Side-chain changes in a nanobody designed against plant CAND1

An isoleucine sits at the heart of this binding site, on a largely nonpolar helical surface where all three CDR loops of the starting nanobody meet it. The target is Cullin-associated NEDD8-dissociated protein 1 (CAND1) from a flowering plant (Mesangiospermae), possibly a single domain of it, and the binder is a 114-residue VHH. All structures here are computed models, and all binding outcomes are predictions drawn from them rather than measurements.

Target sequence: MSLPDHYDVKMPCHLILSKLADKCPSAVLAVLDSLVDPLQKTINFKPKQDAVKQEVDRNEDMIRSALRAIASLNRISGGDCSHKFKNLMTEISRSPALSEKYYSIRNE

Starting nanobody: QVQLQESGGGLVQAGGSLRLSCAASGSSFSPVAMGWYRQAPGKQREFVAISLGDLLLYAGSVKGRFTISRDNAKNTVYLQMNSLEPEDTAVYYCNVFIGTNEYWGQGTQVTVSA

Folding the sequences together gives this model.
Amino acid sequence: MSLPDHYDVKMPCHLILSKLADKCPSAVLAVLDSLVDPLQKTINFKPKQDAVKQEVDRNEDMIRSALRAIASLNRISGGDCSHKFKNLMTEISRSPALSEKYYSIRNE
Amino acid sequence: QVQLQESGGGLVQAGGSLRLSCAASGSSFSPVAMGWYRQAPGKQREFVAISLGDLLLYAGSVKGRFTISRDNAKNTVYLQMNSLEPEDTAVYYCNVFIGTNEYWGQGTQVTVSA
Repeated sequence: MSLPDHYDVKMPCHLILSKLADKCPSAVLAVLDSLVDPLQKTINFKPKQDAVKQEVDRNEDMIRSALRAIASLNRISGGDCSHKFKNLMTEISRSPALSEKYYSIRNE
Repeated sequence: QVQLQESGGGLVQAGGSLRLSCAASGSSFSPVAMGWYRQAPGKQREFVAISLGDLLLYAGSVKGRFTISRDNAKNTVYLQMNSLEPEDTAVYYCNVFIGTNEYWGQGTQVTVSA
């Protein structure tokens, strides 16, 4: 089970996942472990050092959409669900760049 | 203009099966997610199942009895409902996402008699 990888579909999938977390939290929690790896890959993707501004901005938008989905998942998990998801949250908390973006999103 | 056509509802005895269909038309883009909600009389609409890409999600009350599937060539989602119980009696609504826009069908009645 995986999330789509295409740029045009990936951000809508993050948004839909956030909406499903609100509407059907138990169903989303049942698949939480399968969501971790694609989300982790997305927030850790780094454009090439010589990437142009448009590419950097698109990647920032992608990271933010993934972090919004992660925030929705964290909200419904109650913090006591999957070890795999807990490890993702720990990774975010230990990265100053990701942590800053994550908590800015949570305060929206 | 997006349109959703639901079919396959009806009356069935407990223990029986039904297959619901919902076809999306009127858009050049394939749906990102397609699924089903249901509403019994006097109750709030509740989640049943959704297909989001390859990800399939089910409400706990239907898991193991219901199967969601898609035919992407036809932009159609199906709900195979087995081992039906009177508690499954409801109007079933198709729910579709094209991009980030959400669409709802008109509903199809499923009635499960004891």

Numbering is sequential along each chain and follows no antibody scheme. The central isoleucine is target Ile16, contacted by the binder's Val32 and Ala33 in CDR1, Leu52 in CDR2 and Phe97 in CDR3. To one side, binder Thr100 lies against target Pro12 and Leu15. To the other, binder Phe47, Ile50, Leu55 and Leu57 cover a stretch that includes target Leu20, Cys24, Ala27, Val28 and Val31. Binder Glu102 forms a salt bridge with target Lys23.

Every change is made in the binder, and each design is built from and compared with the parent sequence, meaning the best one so far.

Design 1. The paired CDR2 substitutions G53K and L57S are predicted to reduce affinity sharply. In the parent, Gly53 grazes target Pro4 and Leu57 rests on target Ala27 and Val28, whereas the variant cannot be placed reliably on the target. Serine may give up useful nonpolar packing, or lysine may bring unwelcome bulk and charge, but the two effects cannot be separated. Neither change is kept.

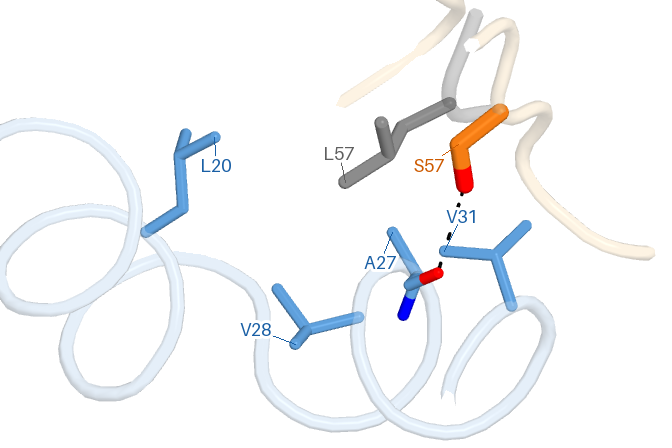
The L57S change beside target Leu20, Ala27, Val28 and Val31, with the old side chain in gray, the new one in orange and target residues in blue. In every panel, a dashed line is a polar contact in that particular model; the description keeps to bonds found in a majority of the models.

Design 2. The T100I variant is set against the parent sequence, and its predicted binding is about the same. Thr100 in CDR3 contacts target Pro12 and Leu15, while isoleucine holds only Leu15. Simply making this side chain more hydrophobic seems to offer little, and threonine stays.

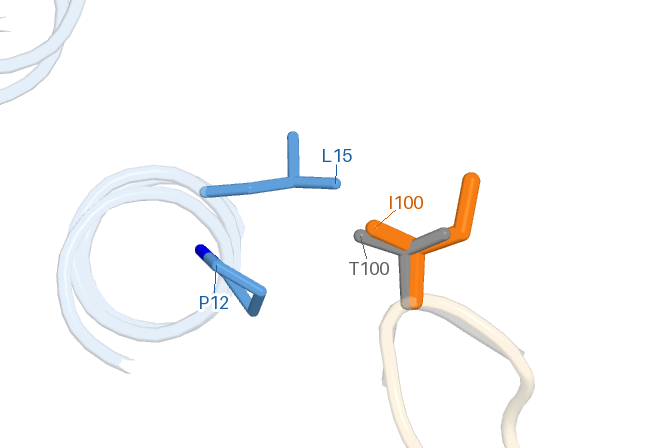
The T100I change beside target Pro12 and Leu15.

Design 3. Taken on its own, A33Y appears to disfavor binding strongly in the model. The methyl group of Ala33 in CDR1 sits against target Ile16, and with tyrosine there, no dependable binding arrangement emerges. A reasonable inference is that the center of the interface has no room for a ring at this position. Alanine is retained.

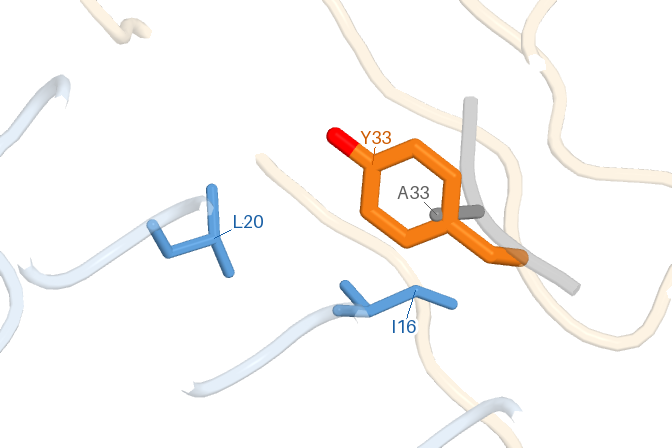
The A33Y change with target Ile16 and Leu20.

Design 4. The L57I variant's affinity is expected to rise above that of the parent sequence. This CDR2 side chain keeps target Ala27 but trades target Val28 for Val31, which binder Leu55 stops contacting. Leucine and isoleucine are isomers, so the benefit probably comes from shape: branching nearer the backbone may fit these small nonpolar residues better. L57I is carried forward.

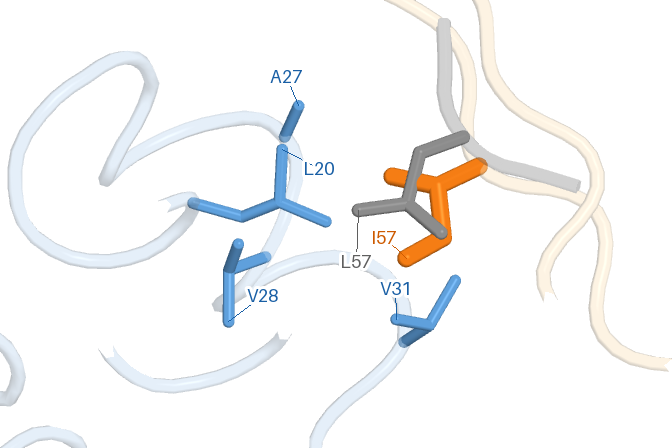
The L57I change among target Leu20, Ala27, Val28 and Val31.

Design 5. With D54G, computed target engagement is comparable to that of the parent sequence. Neither aspartate nor glycine at this CDR2 position makes a lasting contact with the target, which may be why removing the charge matters so little. The change is not adopted.

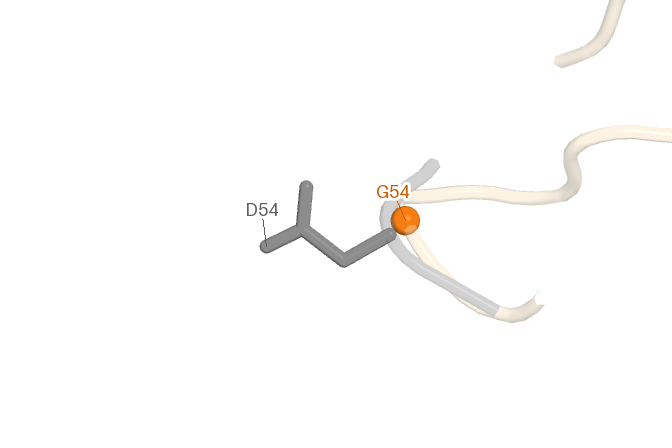
The D54G change, with no target residue near enough to be drawn.

Design 6. The Y58N substitution reduces predicted affinity for the target. Both tyrosine and asparagine at this CDR2 position only brush target Ala27, and binder Leu52 even gains a contact with target Leu3. The contacts therefore do not explain the loss, although the ring might help support the binder's own structure. Tyr58 stays.

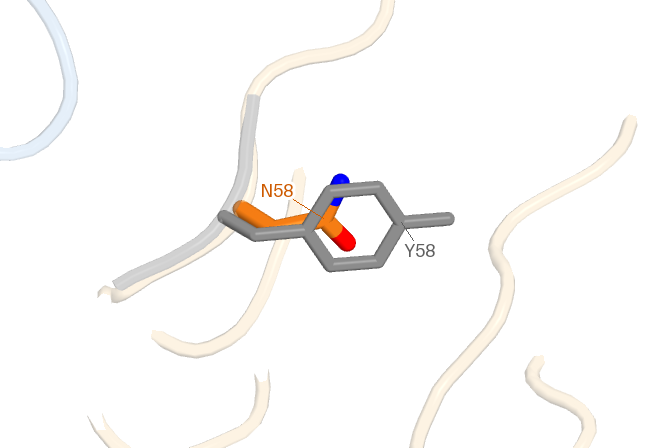
The Y58N change, with no target residue within drawing range.

Design 7. The variant carrying V32G and A33R is compared with the parent sequence, and its modeled binding is far inferior. In the parent's CDR1, Val32 lies against target Pro12 and Ile16, and Ala33 now touches Ile16 only lightly. The variant finds no convincing position on the target. Glycine removes nonpolar surface and arginine brings a long, charged side chain to a hydrophobic patch, so either could be responsible. Both are discarded.

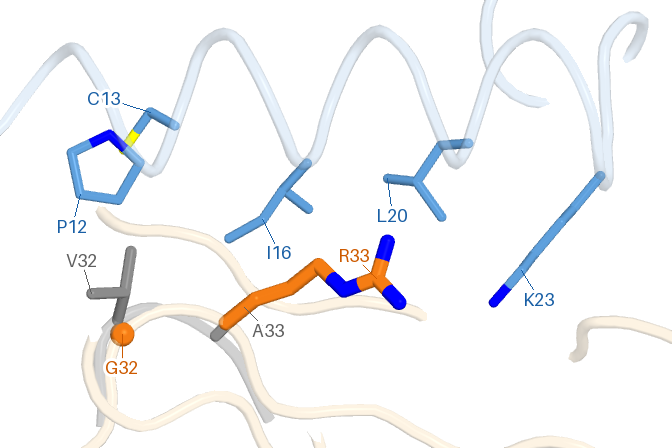
The V32G and A33R variant laid onto the parent's pose, with target Pro12, Cys13, Ile16, Leu20 and Lys23.

Design 8. By itself, I57V is predicted to disfavor binding heavily. Binder Ile57 spans target Ala27 and Val31, while valine, one carbon shorter, reaches only Ala27. Both residues branch next to the backbone, so branching alone seems insufficient, and this position probably needs length as well. Ile57 remains.

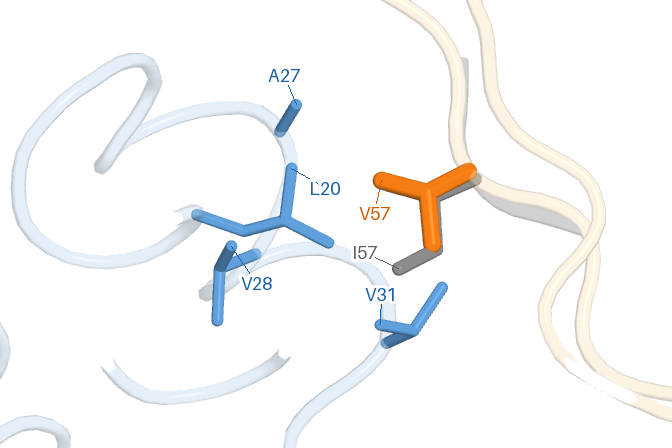
The I57V change among target Leu20, Ala27, Val28 and Val31.

Design 9. The L52M variant's affinity is expected to stay level with that of the parent sequence. Methionine in CDR2 covers the same target residues as leucine, namely Cys13, Ile16 and Leu17, and the binder's framework residue Phe47 picks up target Leu20. This patch seems to accept either of two similarly sized nonpolar side chains. The parent keeps Leu52.

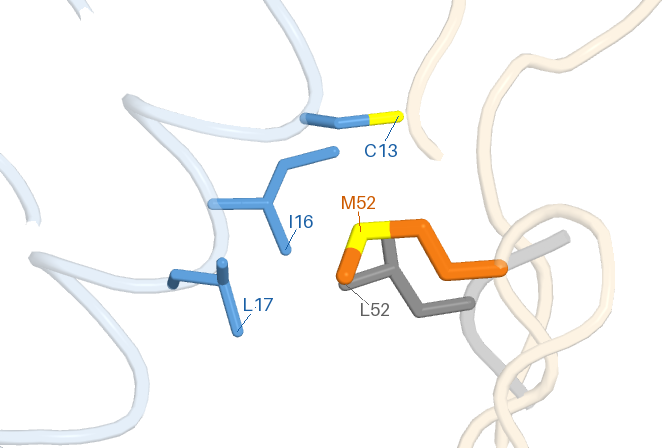
The L52M change against target Cys13, Ile16 and Leu17.

Design 10. With T100I, now made alongside binder Ile57, predicted target engagement is again comparable to the parent's. This time isoleucine contacts both target Pro12 and Leu15, just as threonine does. The tie suggests that the threonine hydroxyl is dispensable and that isoleucine reaches nothing new. The parent sequence is unchanged.

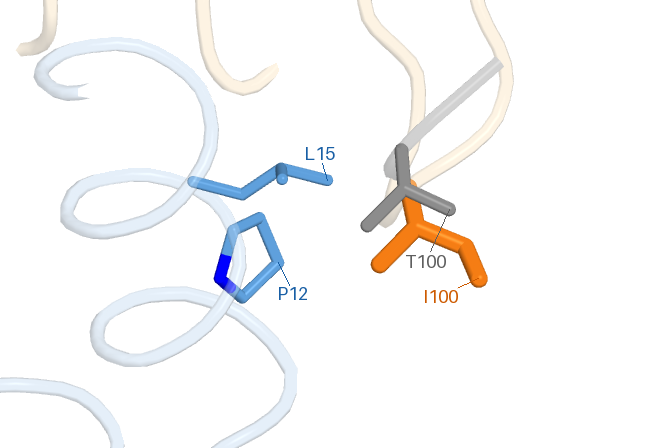
The T100I change with target Pro12 and Leu15.

Design 11. The T100P substitution lowers computed affinity for the target. Where threonine sits against target Pro12 and Leu15, proline only skims them, and its ring may also constrain the CDR3 backbone. A new salt bridge from binder Glu102 to target Lys19 apparently does not compensate, and the change is dropped.

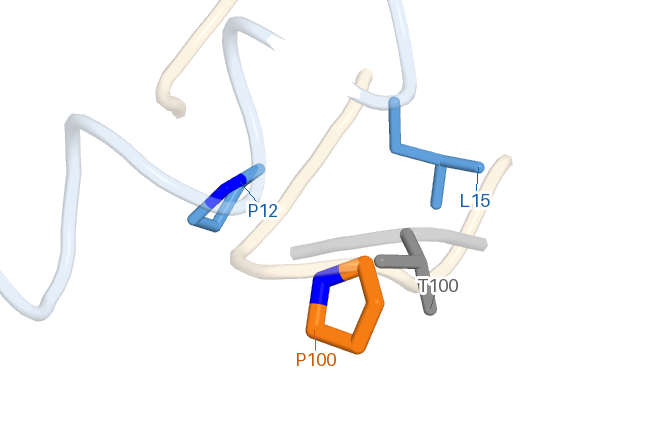
The T100P change next to target Pro12 and Leu15.

Design 12. The T100Y variant is set against the parent sequence, and its predicted binding is superior. Tyrosine keeps target Pro12 and Leu15 and extends to Met11. Elsewhere, binder Val32 gains target Cys13, and binder Phe47 gains target Leu20. The broad ring plausibly covers nonpolar helix surface that threonine and isoleucine cannot reach. T100Y joins L57I in the parent sequence.

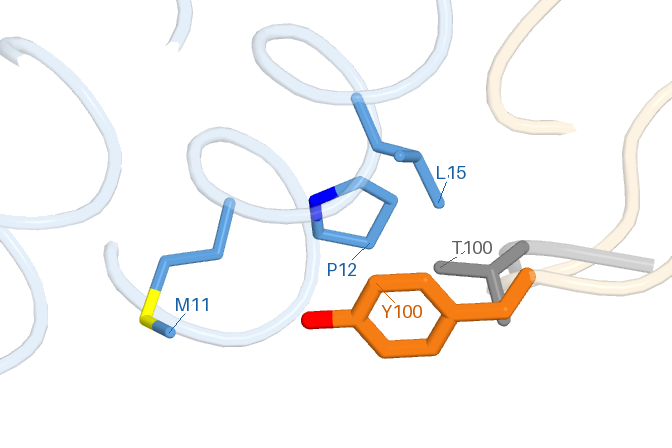
The T100Y change with target Met11, Pro12 and Leu15.

Design 13. Taken alone, L56V appears binding-neutral in the model. Either side chain at this CDR2 position makes only glancing contact with target Val31. Binder Val32 loses its contacts with target Cys13 and Ile16 at no evident cost, which suggests that they contribute little. Leu56 is retained.

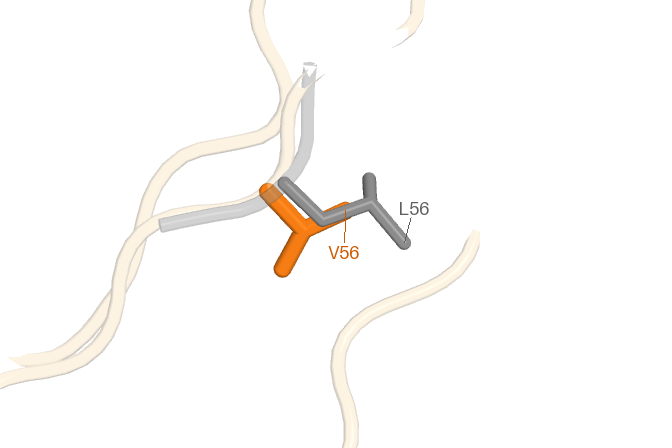
The L56V change, with no target residue close enough to appear.

Design 14. The Y100G variant's affinity is expected to sink far below that of the parent sequence. Tyr100 covers target Met11, Pro12 and Leu15, whereas glycine holds no stable contact at all. This supports the view that the ring anchors CDR3, though added backbone flexibility may also play a part. Tyrosine stays.

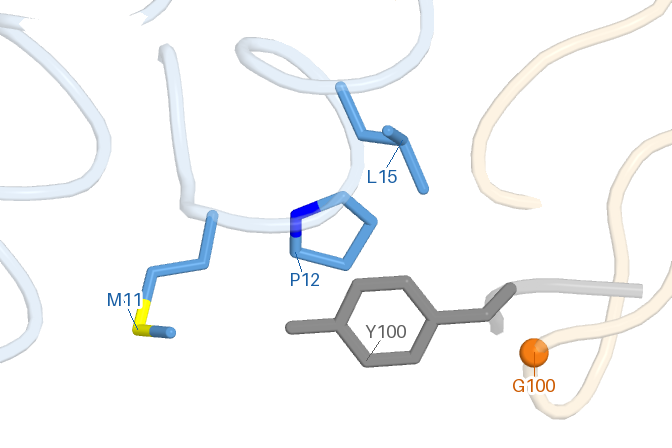
The Y100G change with target Met11, Pro12 and Leu15.

Design 15. With G53A and F97W together, predicted target engagement improves on the parent's. In CDR2, Gly53 grazes target Cys13, and alanine adds a light touch on target Val9. In CDR3, tryptophan lies on target Ile16 and Lys19 as phenylalanine does, while binder Val32 loses target Cys13 and Ile16. The larger ring may cover its partners more fully, or the added methyl may fill a small gap, but neither change is tested alone. Both are carried forward.

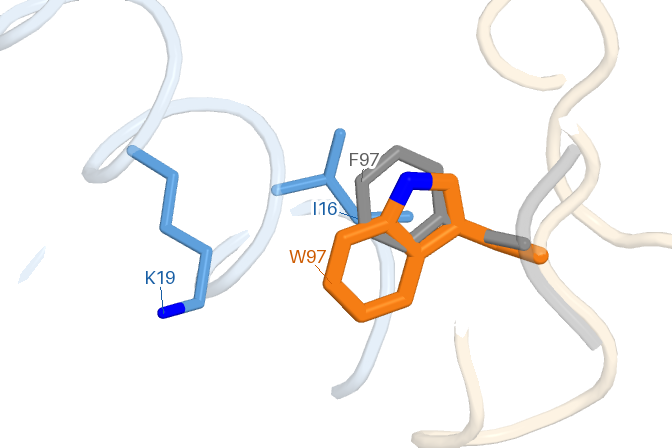
The F97W change against target Ile16 and Lys19.

Design 16. The N101T substitution is neutral with respect to predicted affinity. Although it neighbors binder Tyr100 in CDR3, this position makes no persistent target contact as either asparagine or threonine, so the exchange probably leaves the interface undisturbed. Asn101 is kept.

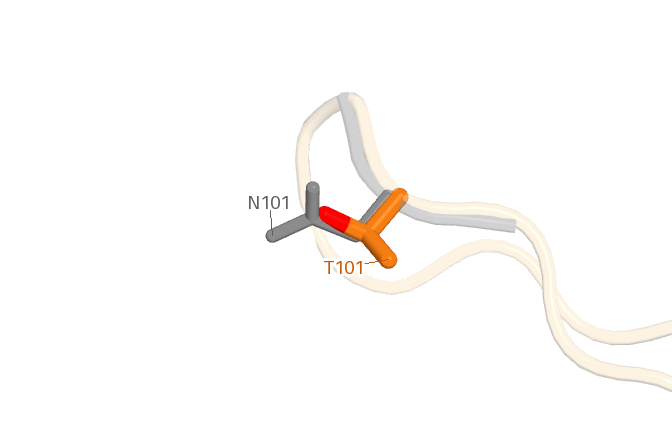
The N101T change, with no target residue near enough to be shown.

Design 17. The A33I variant is compared with the parent sequence, and its computed binding is far inferior. Ala33 only brushes target Ile16, while isoleucine presses on target Pro12, Cys13 and Ile16. The rest of the binder shifts: Trp97 trades target Lys19 for Leu15, Tyr100 loses target Leu15, and Phe47 loses target Ala27. Bulk at the center probably acts as a wedge, gaining local contacts while loosening both flanks. The change is rejected.

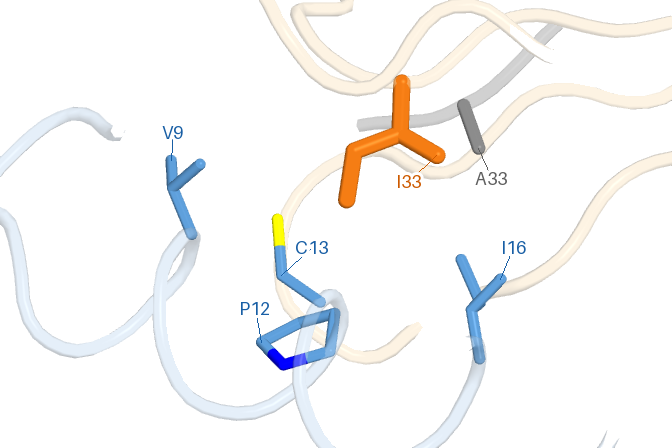
The A33I change among target Val9, Pro12, Cys13 and Ile16.

The best sequence overall is design 15, which carries G53A, L57I, F97W and T100Y. It is predicted to bind far better than the starting nanobody, and its interface is modeled with confidence.

Final nanobody: QVQLQESGGGLVQAGGSLRLSCAASGSSFSPVAMGWYRQAPGKQREFVAISLADLLIYAGSVKGRFTISRDNAKNTVYLQMNSLEPEDTAVYYCNVWIGYNEYWGQGTQVTVSA

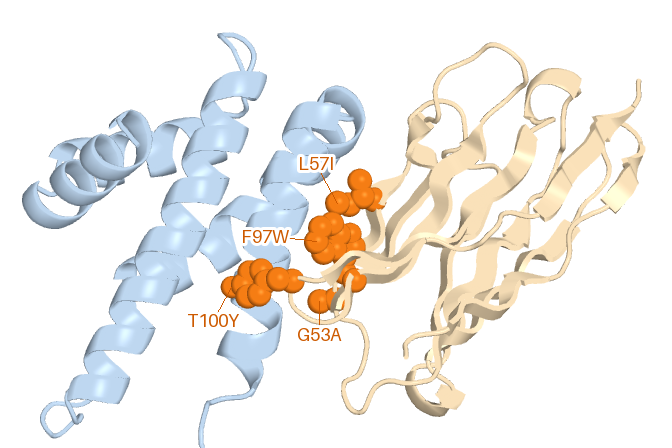
The whole final complex, with the target in pale blue, the binder in pale orange and the side chains that differ from the start as orange spheres.

For this target, the predictions favor a nonpolar binding face with aromatic residues in CDR3 and aliphatic ones in CDR2. The clearest preferences are for binder Tyr100, whose ring covers target Met11, Pro12 and Leu15, and binder Ile57, which has the shape and length to span target Ala27 and Val31. Binder Trp97, over target Ile16 and Lys19, is favored in combination with Ala53. At binder position 52, leucine and methionine serve about equally against target Cys13, Ile16 and Leu17. The face is completed by binder Val32 on target Pro12, Phe47 on target Leu20, Cys24 and Ala27, Ile50 on target Leu20, and Leu55 on target Leu35, though none of these is varied alone.

The changes tried at binder positions 54, 56 and 101, which have little or no target contact, make no clear predicted difference. The predictions argue against shortening binder residue 57, placing glycine or proline at 100, and replacing Tyr58 with asparagine. They also favor keeping binder residue 33 as small as alanine, since every design with a larger side chain there, facing target Ile16, is predicted to bind far worse.